Engineer: The target is Doc toxin, the death on curing protein, from Bacteroidota: MVAKKKLKVNWTTKAAQSLENHYQRIKEKSPQSADRVRKEIFKATNELPAHPKKYQVDEYYPKGSGEIRRFFKWSYRIVYEIQEQTIDILNVIHTSQEPFTE

The starting nanobody, numbered sequentially like the target, is: EVQLVESGGGLVQPGGSLTLSCAASGFTVSGARMAWYRQAPGKKRELVAGIFDDGMIDYADSVKGRFTISRDNAKNSVYLQMNSLRAEDTAVYYCAARLIDGDENTLSNYWGQGTLVTVSS

Analyst: All structures and binding effects here are computed predictions, not laboratory measurements.

Engineer: What do the binder edits Glu104Asp and Asn109Asp do?

Analyst: In CDR3, Glu104 grazes target Gln56 and Arg70, while Asn109 rests on target Phe100. The variant comes out about level in the prediction, so the starting design remains the running best. Asp109 and binder Trp111 gain hydrogen bonds to target Thr101, apparently without net benefit.

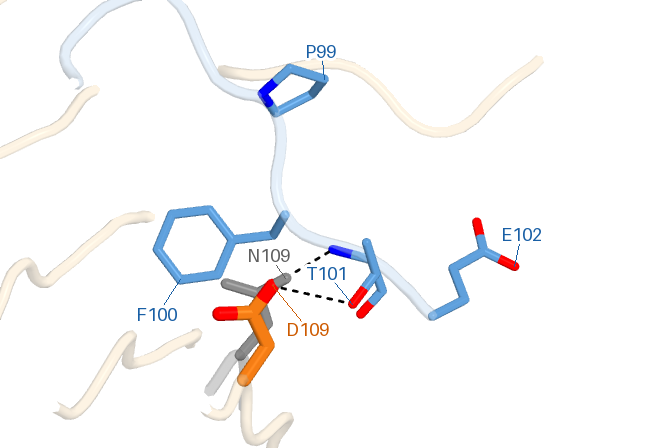
Asn109Asp is shown with the old side chain gray, the new one orange, and target Pro99, Phe100, Thr101 and Glu102 blue. The close-ups each come from a single predicted structure, whose polar contacts are dashed; only those that persist from model to model count as bonds in the text.

Engineer: What about Asp53Ser with Arg98Met?

Analyst: Asp53 in CDR2 touches target Trp74 and hydrogen-bonds to target Ser75. Arg98 in CDR3 bonds to the target's Pro99 backbone and lies against its Phe100. The pair is predicted to impair binding greatly, leaving no reliable placement. Serine has less reach and methionine cannot donate arginine's hydrogen bonds, so either could be responsible.

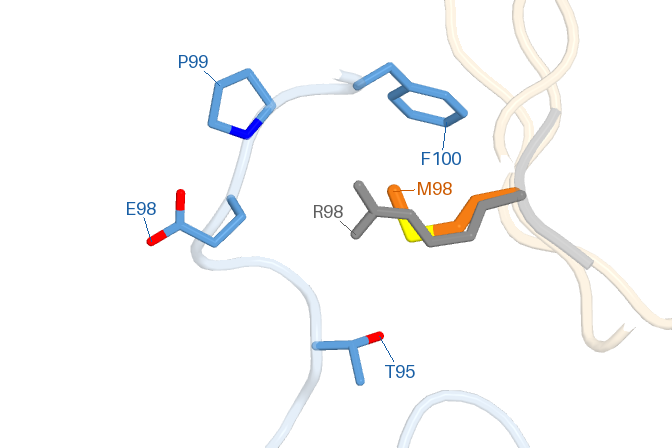
Arg98Met is shown with target Thr95, Glu98, Pro99 and Phe100.

Engineer: And Asp53His, Asp58Thr and Ile100Val?

Analyst: Asp53 holds target Ser75, Asp58 in CDR2 grazes target Ser96, and Ile100 in CDR3 meets target Phe72 and Lys73. This round comes out far behind in the prediction, with an uncertain complex. Histidine may not fit aspartate's polar site, and valine may shorten a nonpolar contact.

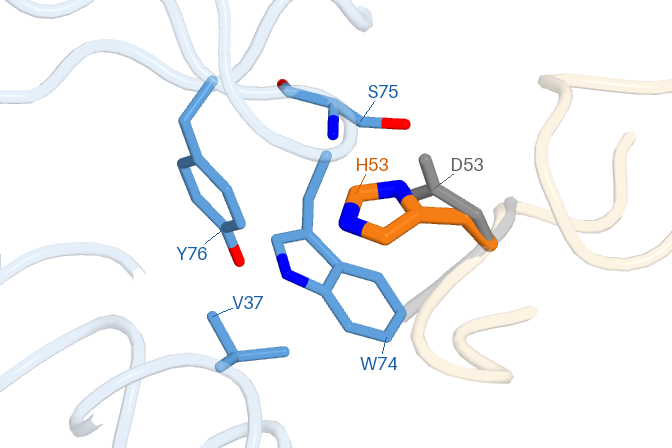
Asp53His appears beside target Trp74, Ser75 and Tyr76.

Engineer: How do Phe52Met, Asp53Thr and Asn105Asp fare?

Analyst: Phe52 in CDR2 covers target Ser75, His94 and Ser96, beside Asp53's bonds to that Ser75. Asn105 in CDR3 touches target Tyr55 and hydrogen-bonds along the target's Arg70 to Phe72 strand. Predicted binding is severely impaired, and no dependable arrangement emerges. Losing a flat ring, losing a carboxylate or putting charge against the strand could each contribute.

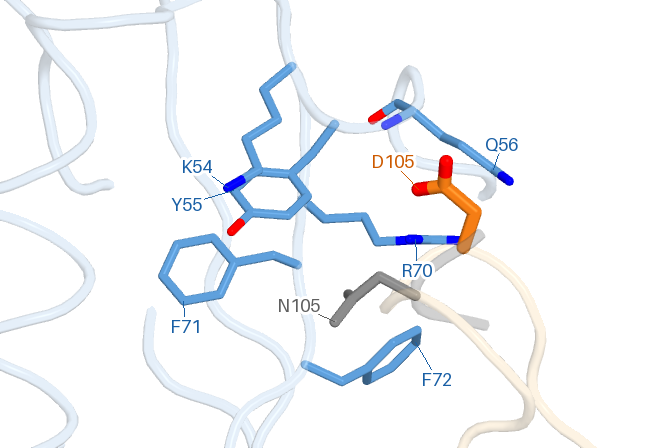
Asn105Asp is drawn with target Tyr55, Arg70, Phe71 and Phe72.

Engineer: What happens with Asp54Phe, Asp58Leu and Arg98His?

Analyst: Asp54 in CDR2 forms a salt bridge with target Arg25 and hydrogen bonds with target Tyr76 and His94. Asp58 skims target Ser96, and Arg98 meets target Pro99 and Phe100. The prediction puts this far behind, without trustworthy contacts. Phenylalanine cannot supply aspartate's polar bonds, and histidine probably lacks arginine's reach.

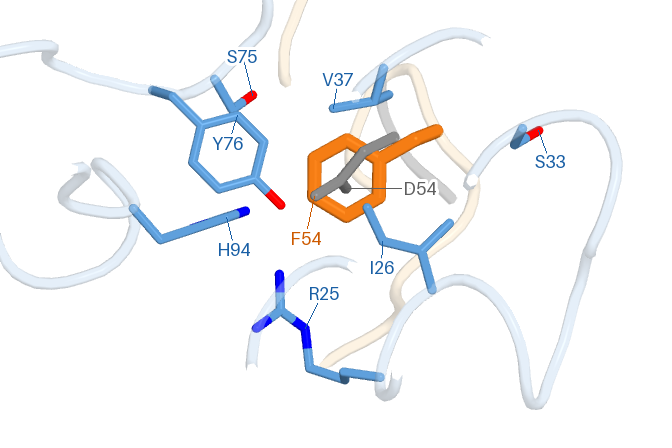
Asp54Phe is shown among target Arg25, Ile26, Tyr76 and His94.

Engineer: What about Arg33Gly, Met56Leu and Asn109Asp?

Analyst: Arg33 in CDR1 bonds to the target's Glu98 backbone and, like Asn109, touches target Phe100. Met56 in CDR2 lies against target Arg25 and His94. Together the edits are predicted to improve binding greatly, and all enter the running best.

Leu56 keeps methionine's partners, while Gly33 only brushes target Phe100. Binder Phe52 now reaches that ring, binder Leu107 gains target Thr95, and binder Asp109 and Trp111 bond to the target's Thr101 backbone. Binder Asn105 loses its packing against target Phe72. Removing the bulky arginine may let the target loop settle closer, though no edit is isolated.

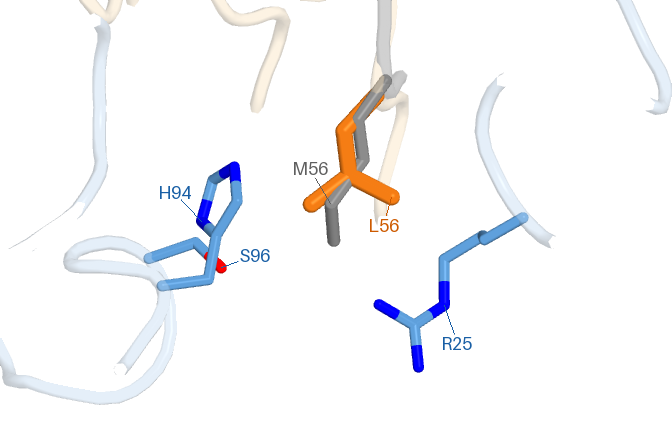
Met56Leu appears with target Arg25, His94 and Ser96.

Engineer: From there, what do Gly33Arg, Leu56Phe and Ser108Lys do?

Analyst: Gly33 brushes target Phe100, Leu56 meets target Arg25 and His94, and Ser108 in CDR3 has no steady partner. The variant comes out far behind in the prediction and cannot be placed reliably. That fits crowding by the restored arginine, but the added ring or lysine could also matter.

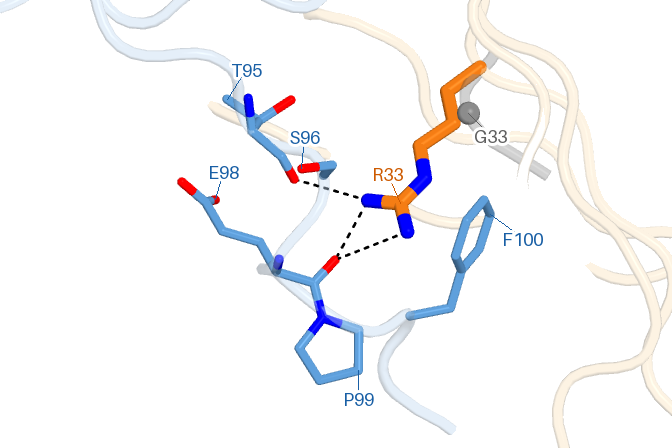
Gly33Arg is drawn near target Glu98, Pro99 and Phe100.

Engineer: And Gly55Gln, Arg98Phe and Asn105Tyr?

Analyst: Gly55 in CDR2 skims target Lys29. Arg98 now bonds to the backbones of target Thr95, Glu98 and Pro99, and Asn105 follows the target strand around Phe71. These edits are predicted to impair binding sharply, with no settled complex. Phenylalanine cannot donate hydrogen bonds to backbone carbonyls, and the other two edits may add unwelcome bulk.

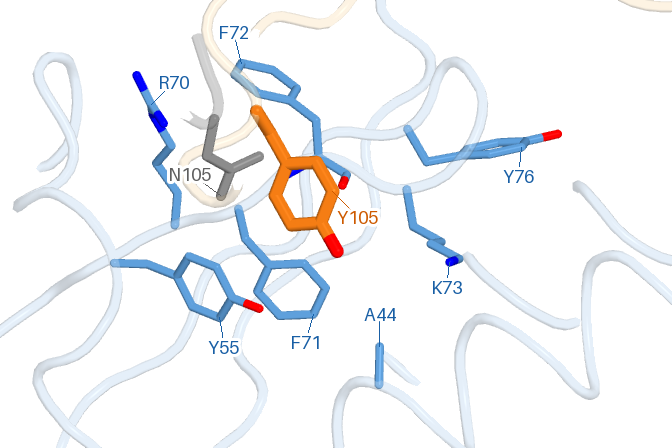
Asn105Tyr is shown beside target Tyr55, Arg70, Phe71 and Phe72.

Engineer: How about Asp54Tyr, Leu107Ile and Asp109Leu?

Analyst: Asp54 bonds to target Tyr76 and His94, Leu107 in CDR3 touches target Phe72 and Thr95, and Asp109 bonds to target Thr101. This round falls far behind in the prediction, its contacts uncertain. Removing two carboxylates plausibly disrupts two separate polar attachments.

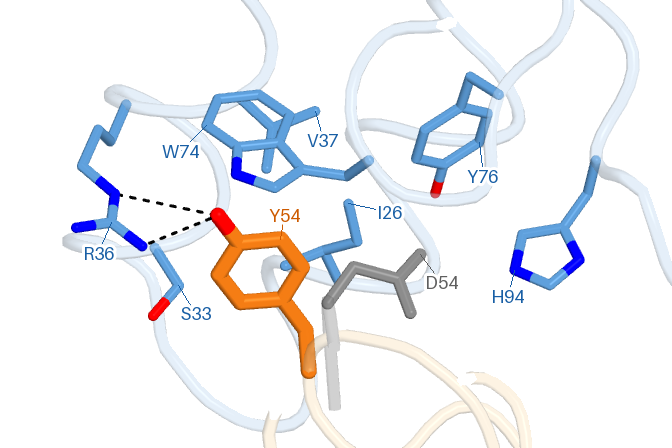
Asp54Tyr appears among target Ile26, Trp74, Tyr76 and His94.

Engineer: What comes of Phe52Tyr with Glu104Asp?

Analyst: Phe52 contacts target His94, Ser96 and Phe100, while Glu104 grazes target Gln56. The pair comes out ahead in the prediction and joins the running best. Tyr52 meets target Ser75, His94 and Ser96, binder Asn105 regains its packing against target Phe72, and Asp104 stays peripheral. A ring bearing a hydroxyl may suit this polar patch. Tyrosine seems the likelier contributor, since Glu104Asp also belongs to the level first round, but it is not tested alone.

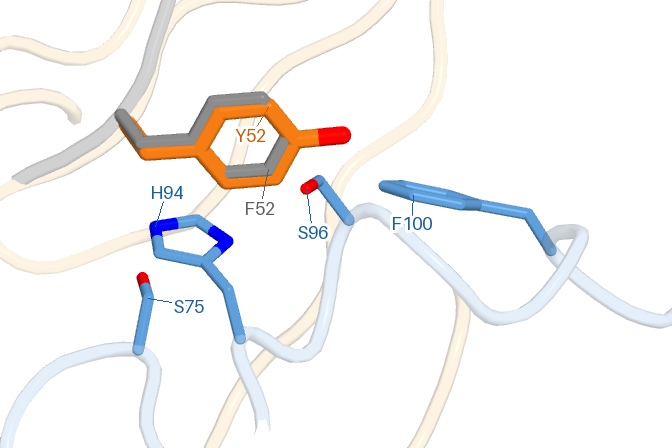
Phe52Tyr is drawn with target Ser75, His94, Ser96 and Phe100.

Engineer: What about Asp53Asn, Arg98Val and Asp104His?

Analyst: Asp53 bonds to target Ser75, Arg98 holds the target backbone leading to Phe100, and Asp104 skims target Gln56. Binding is predicted to be heavily impaired, with no credible placement. Asparagine might preserve some polar bonding, but valine's side chain offers none.

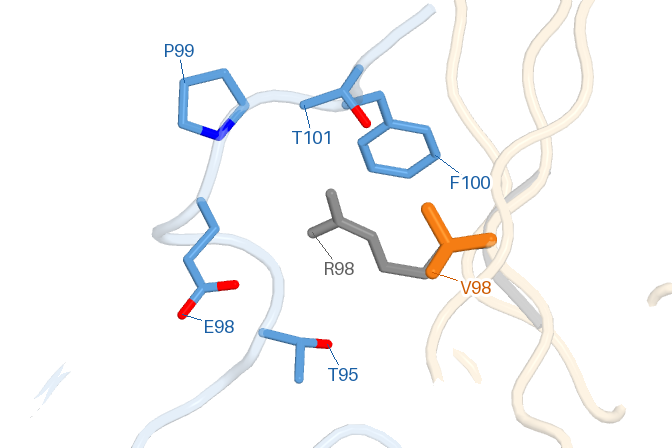
Arg98Val is shown with target Thr95, Glu98, Pro99 and Phe100.

Engineer: And Asp58Glu with Asp101Gly?

Analyst: Neither Asp58 nor CDR3's Asp101 contacts the target steadily. The variant comes out behind in the prediction and is dropped. Glu58 just reaches target Ser96, and Gly101 has no regular partner. The contacts do not explain the loss, though glycine might loosen the loop.

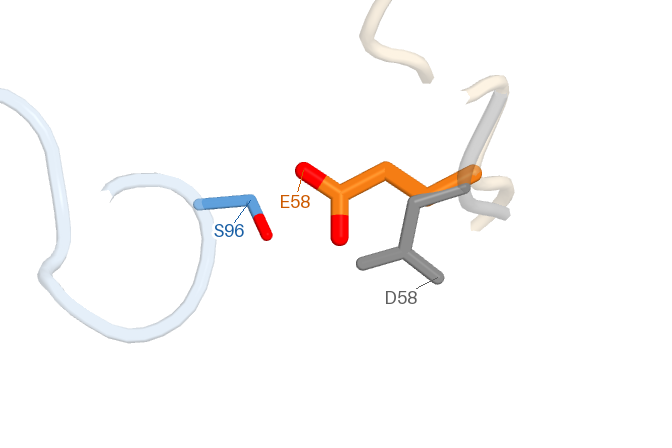
Asp58Glu appears beside target Ser96.

Engineer: What if Asp58Glu comes with Leu99Arg and Gly102Glu?

Analyst: Like Asp58, binder Leu99 and Gly102 in CDR3 lack steady target contacts. This combination is predicted to improve binding, and all three edits enter the running best. Glu58 again grazes target Ser96, while the other two remain unengaged, so contacts offer no explanation. Asp58Glu accompanies both a loss and a gain, suggesting that its companions make the difference.

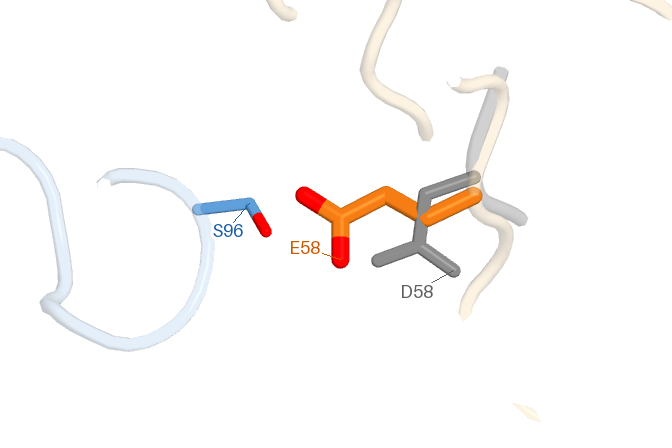
Asp58Glu is drawn with target Ser96.

Engineer: How do Leu56Trp, Arg98Leu and Ile100Met fare?

Analyst: Leu56 meets target Arg25 and His94, Arg98 bonds to target Thr95, Glu98 and Pro99, and Ile100 touches target Phe72 and Lys73. The prediction leaves this variant far behind, with no clear docking. Leucine probably forfeits arginine's backbone bonds, and tryptophan may be too large for its site.

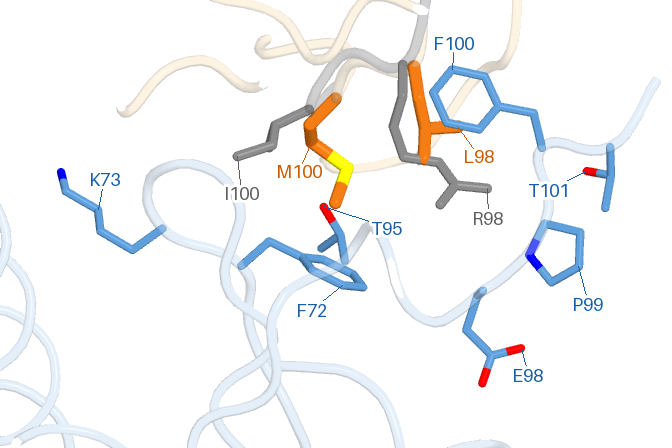
Arg98Leu and Ile100Met appear with target Phe72, Lys73, Thr95 and Phe100.

Engineer: What about Tyr52Ile, Asp53Leu and Arg98Tyr?

Analyst: Tyr52 now spans target Ser75, His94, Ser96 and Phe100. Asp53 bonds to that Ser75, and Arg98 to the backbone before that Phe100. The edits are predicted to impair binding severely, leaving the geometry unresolved. They probably disturb ring packing and two sets of hydrogen bonds at once.

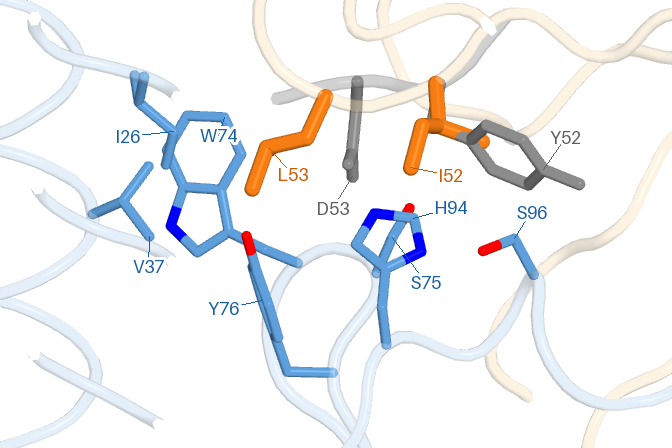
Tyr52Ile and Asp53Leu are shown with target Trp74, Ser75, His94 and Ser96.

Engineer: And Tyr52Glu with Leu56Ile?

Analyst: Both old residues lean on target His94, with Leu56 also against target Arg25. The pair lands far behind in the prediction, without a convincing complex. Glutamate puts charge where a ring sits, which may be costly, and isoleucine's branching may fit less well.

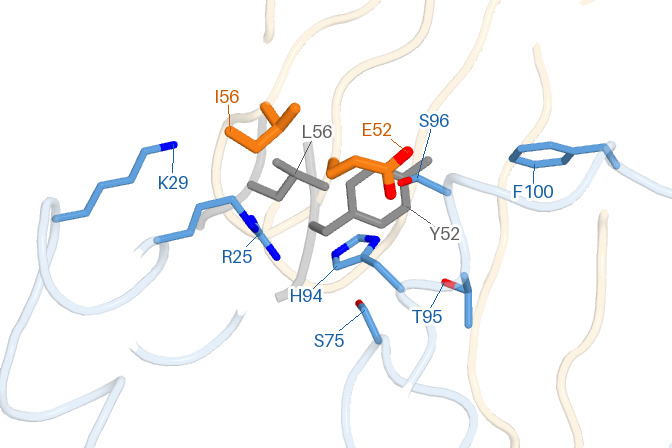
Tyr52Glu and Leu56Ile are drawn with target Arg25, Ser75, His94 and Ser96.

Engineer: What do Ala97Leu, Thr106Trp and Leu107Val do?

Analyst: In CDR3, Ala97 grazes target Phe100, Thr106 skims target Gln56, Arg70 and Phe72, and Leu107 rests on target Phe72 and Thr95. Predicted binding is greatly impaired, and the new contacts are unclear. Two larger side chains may crowd the loop, while valine may fall short of leucine's partners.

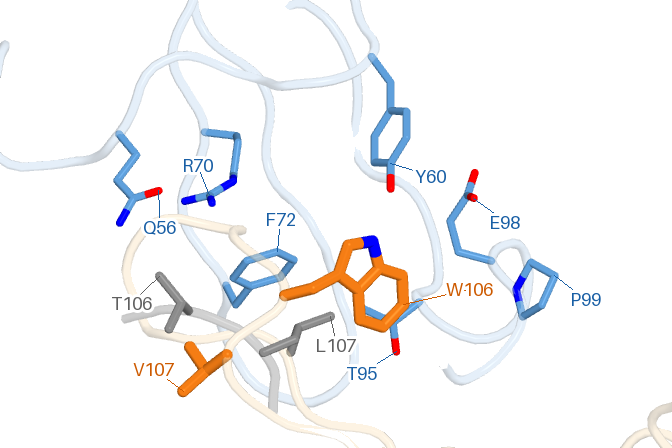
Thr106Trp and Leu107Val appear near target Gln56, Arg70, Phe72 and Thr95.

Engineer: How about Tyr52Val with Asp104Ile?

Analyst: Tyr52 covers target Ser75, His94, Ser96 and Phe100, and Asp104 brushes target Gln56. This comes out far behind in the prediction. Val52 keeps only target His94 and Ser96, and Ile104 has no steady partner. Binder Asp53 loses target Trp74 and its bond to the target's Ser75 backbone, while binder Asp54 loses target Ile26. Gains by binder Ile100 on target Ser75 and Thr95, and binder Glu102 on target Lys73, do not compensate. The ring may help position its CDR2 neighbors.

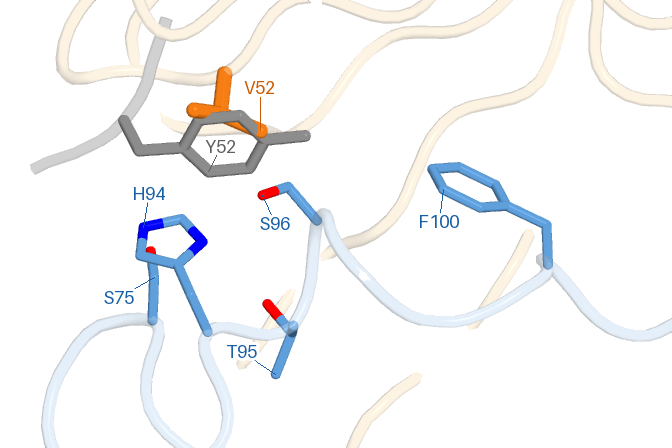
Tyr52Val is shown with target Ser75, His94, Ser96 and Phe100.

Engineer: Which design is best overall?

Analyst: The one carrying Arg33Gly, Phe52Tyr, Met56Leu, Asp58Glu, Leu99Arg, Gly102Glu, Glu104Asp and Asn109Asp comes out far ahead of the start in the prediction, with a confidently modelled interface: EVQLVESGGGLVQPGGSLTLSCAASGFTVSGAGMAWYRQAPGKKRELVAGIYDDGLIEYADSVKGRFTISRDNAKNSVYLQMNSLRAEDTAVYYCAARRIDEDDNTLSDYWGQGTLVTVSS

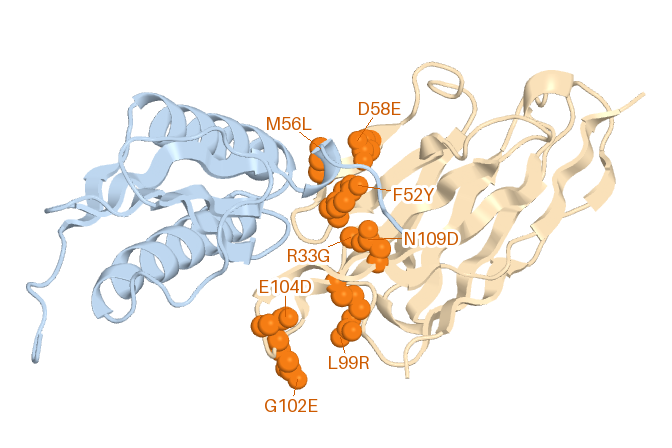
The whole complex shows the target in pale blue, the binder in pale orange, and side chains differing from the start as orange spheres.

Engineer: What does this target want from a binder?

Analyst: The predictions favor surrounding target Phe100 with binder Ala35, Tyr37, Tyr52, Ala96, Arg98, Asp109 and Trp111, while hydrogen-bonding to the nearby target backbone, notably through Arg98. In CDR2 they favor an aromatic ring at 52, aspartates at 53 and 54 for target Ser75, Tyr76, His94 and Arg25, and leucine at 56. Around target Phe72, they favor the binder's nonpolar Ile100 and Leu107 with a small, neutral Asn105. Glycine at binder position 33 may leave useful room.

They disfavor replacing binder Arg98, Asp53 or Asp54, removing the ring at 52, or putting large aromatics at 56. Every round combines edits, so each single-position preference remains an inference.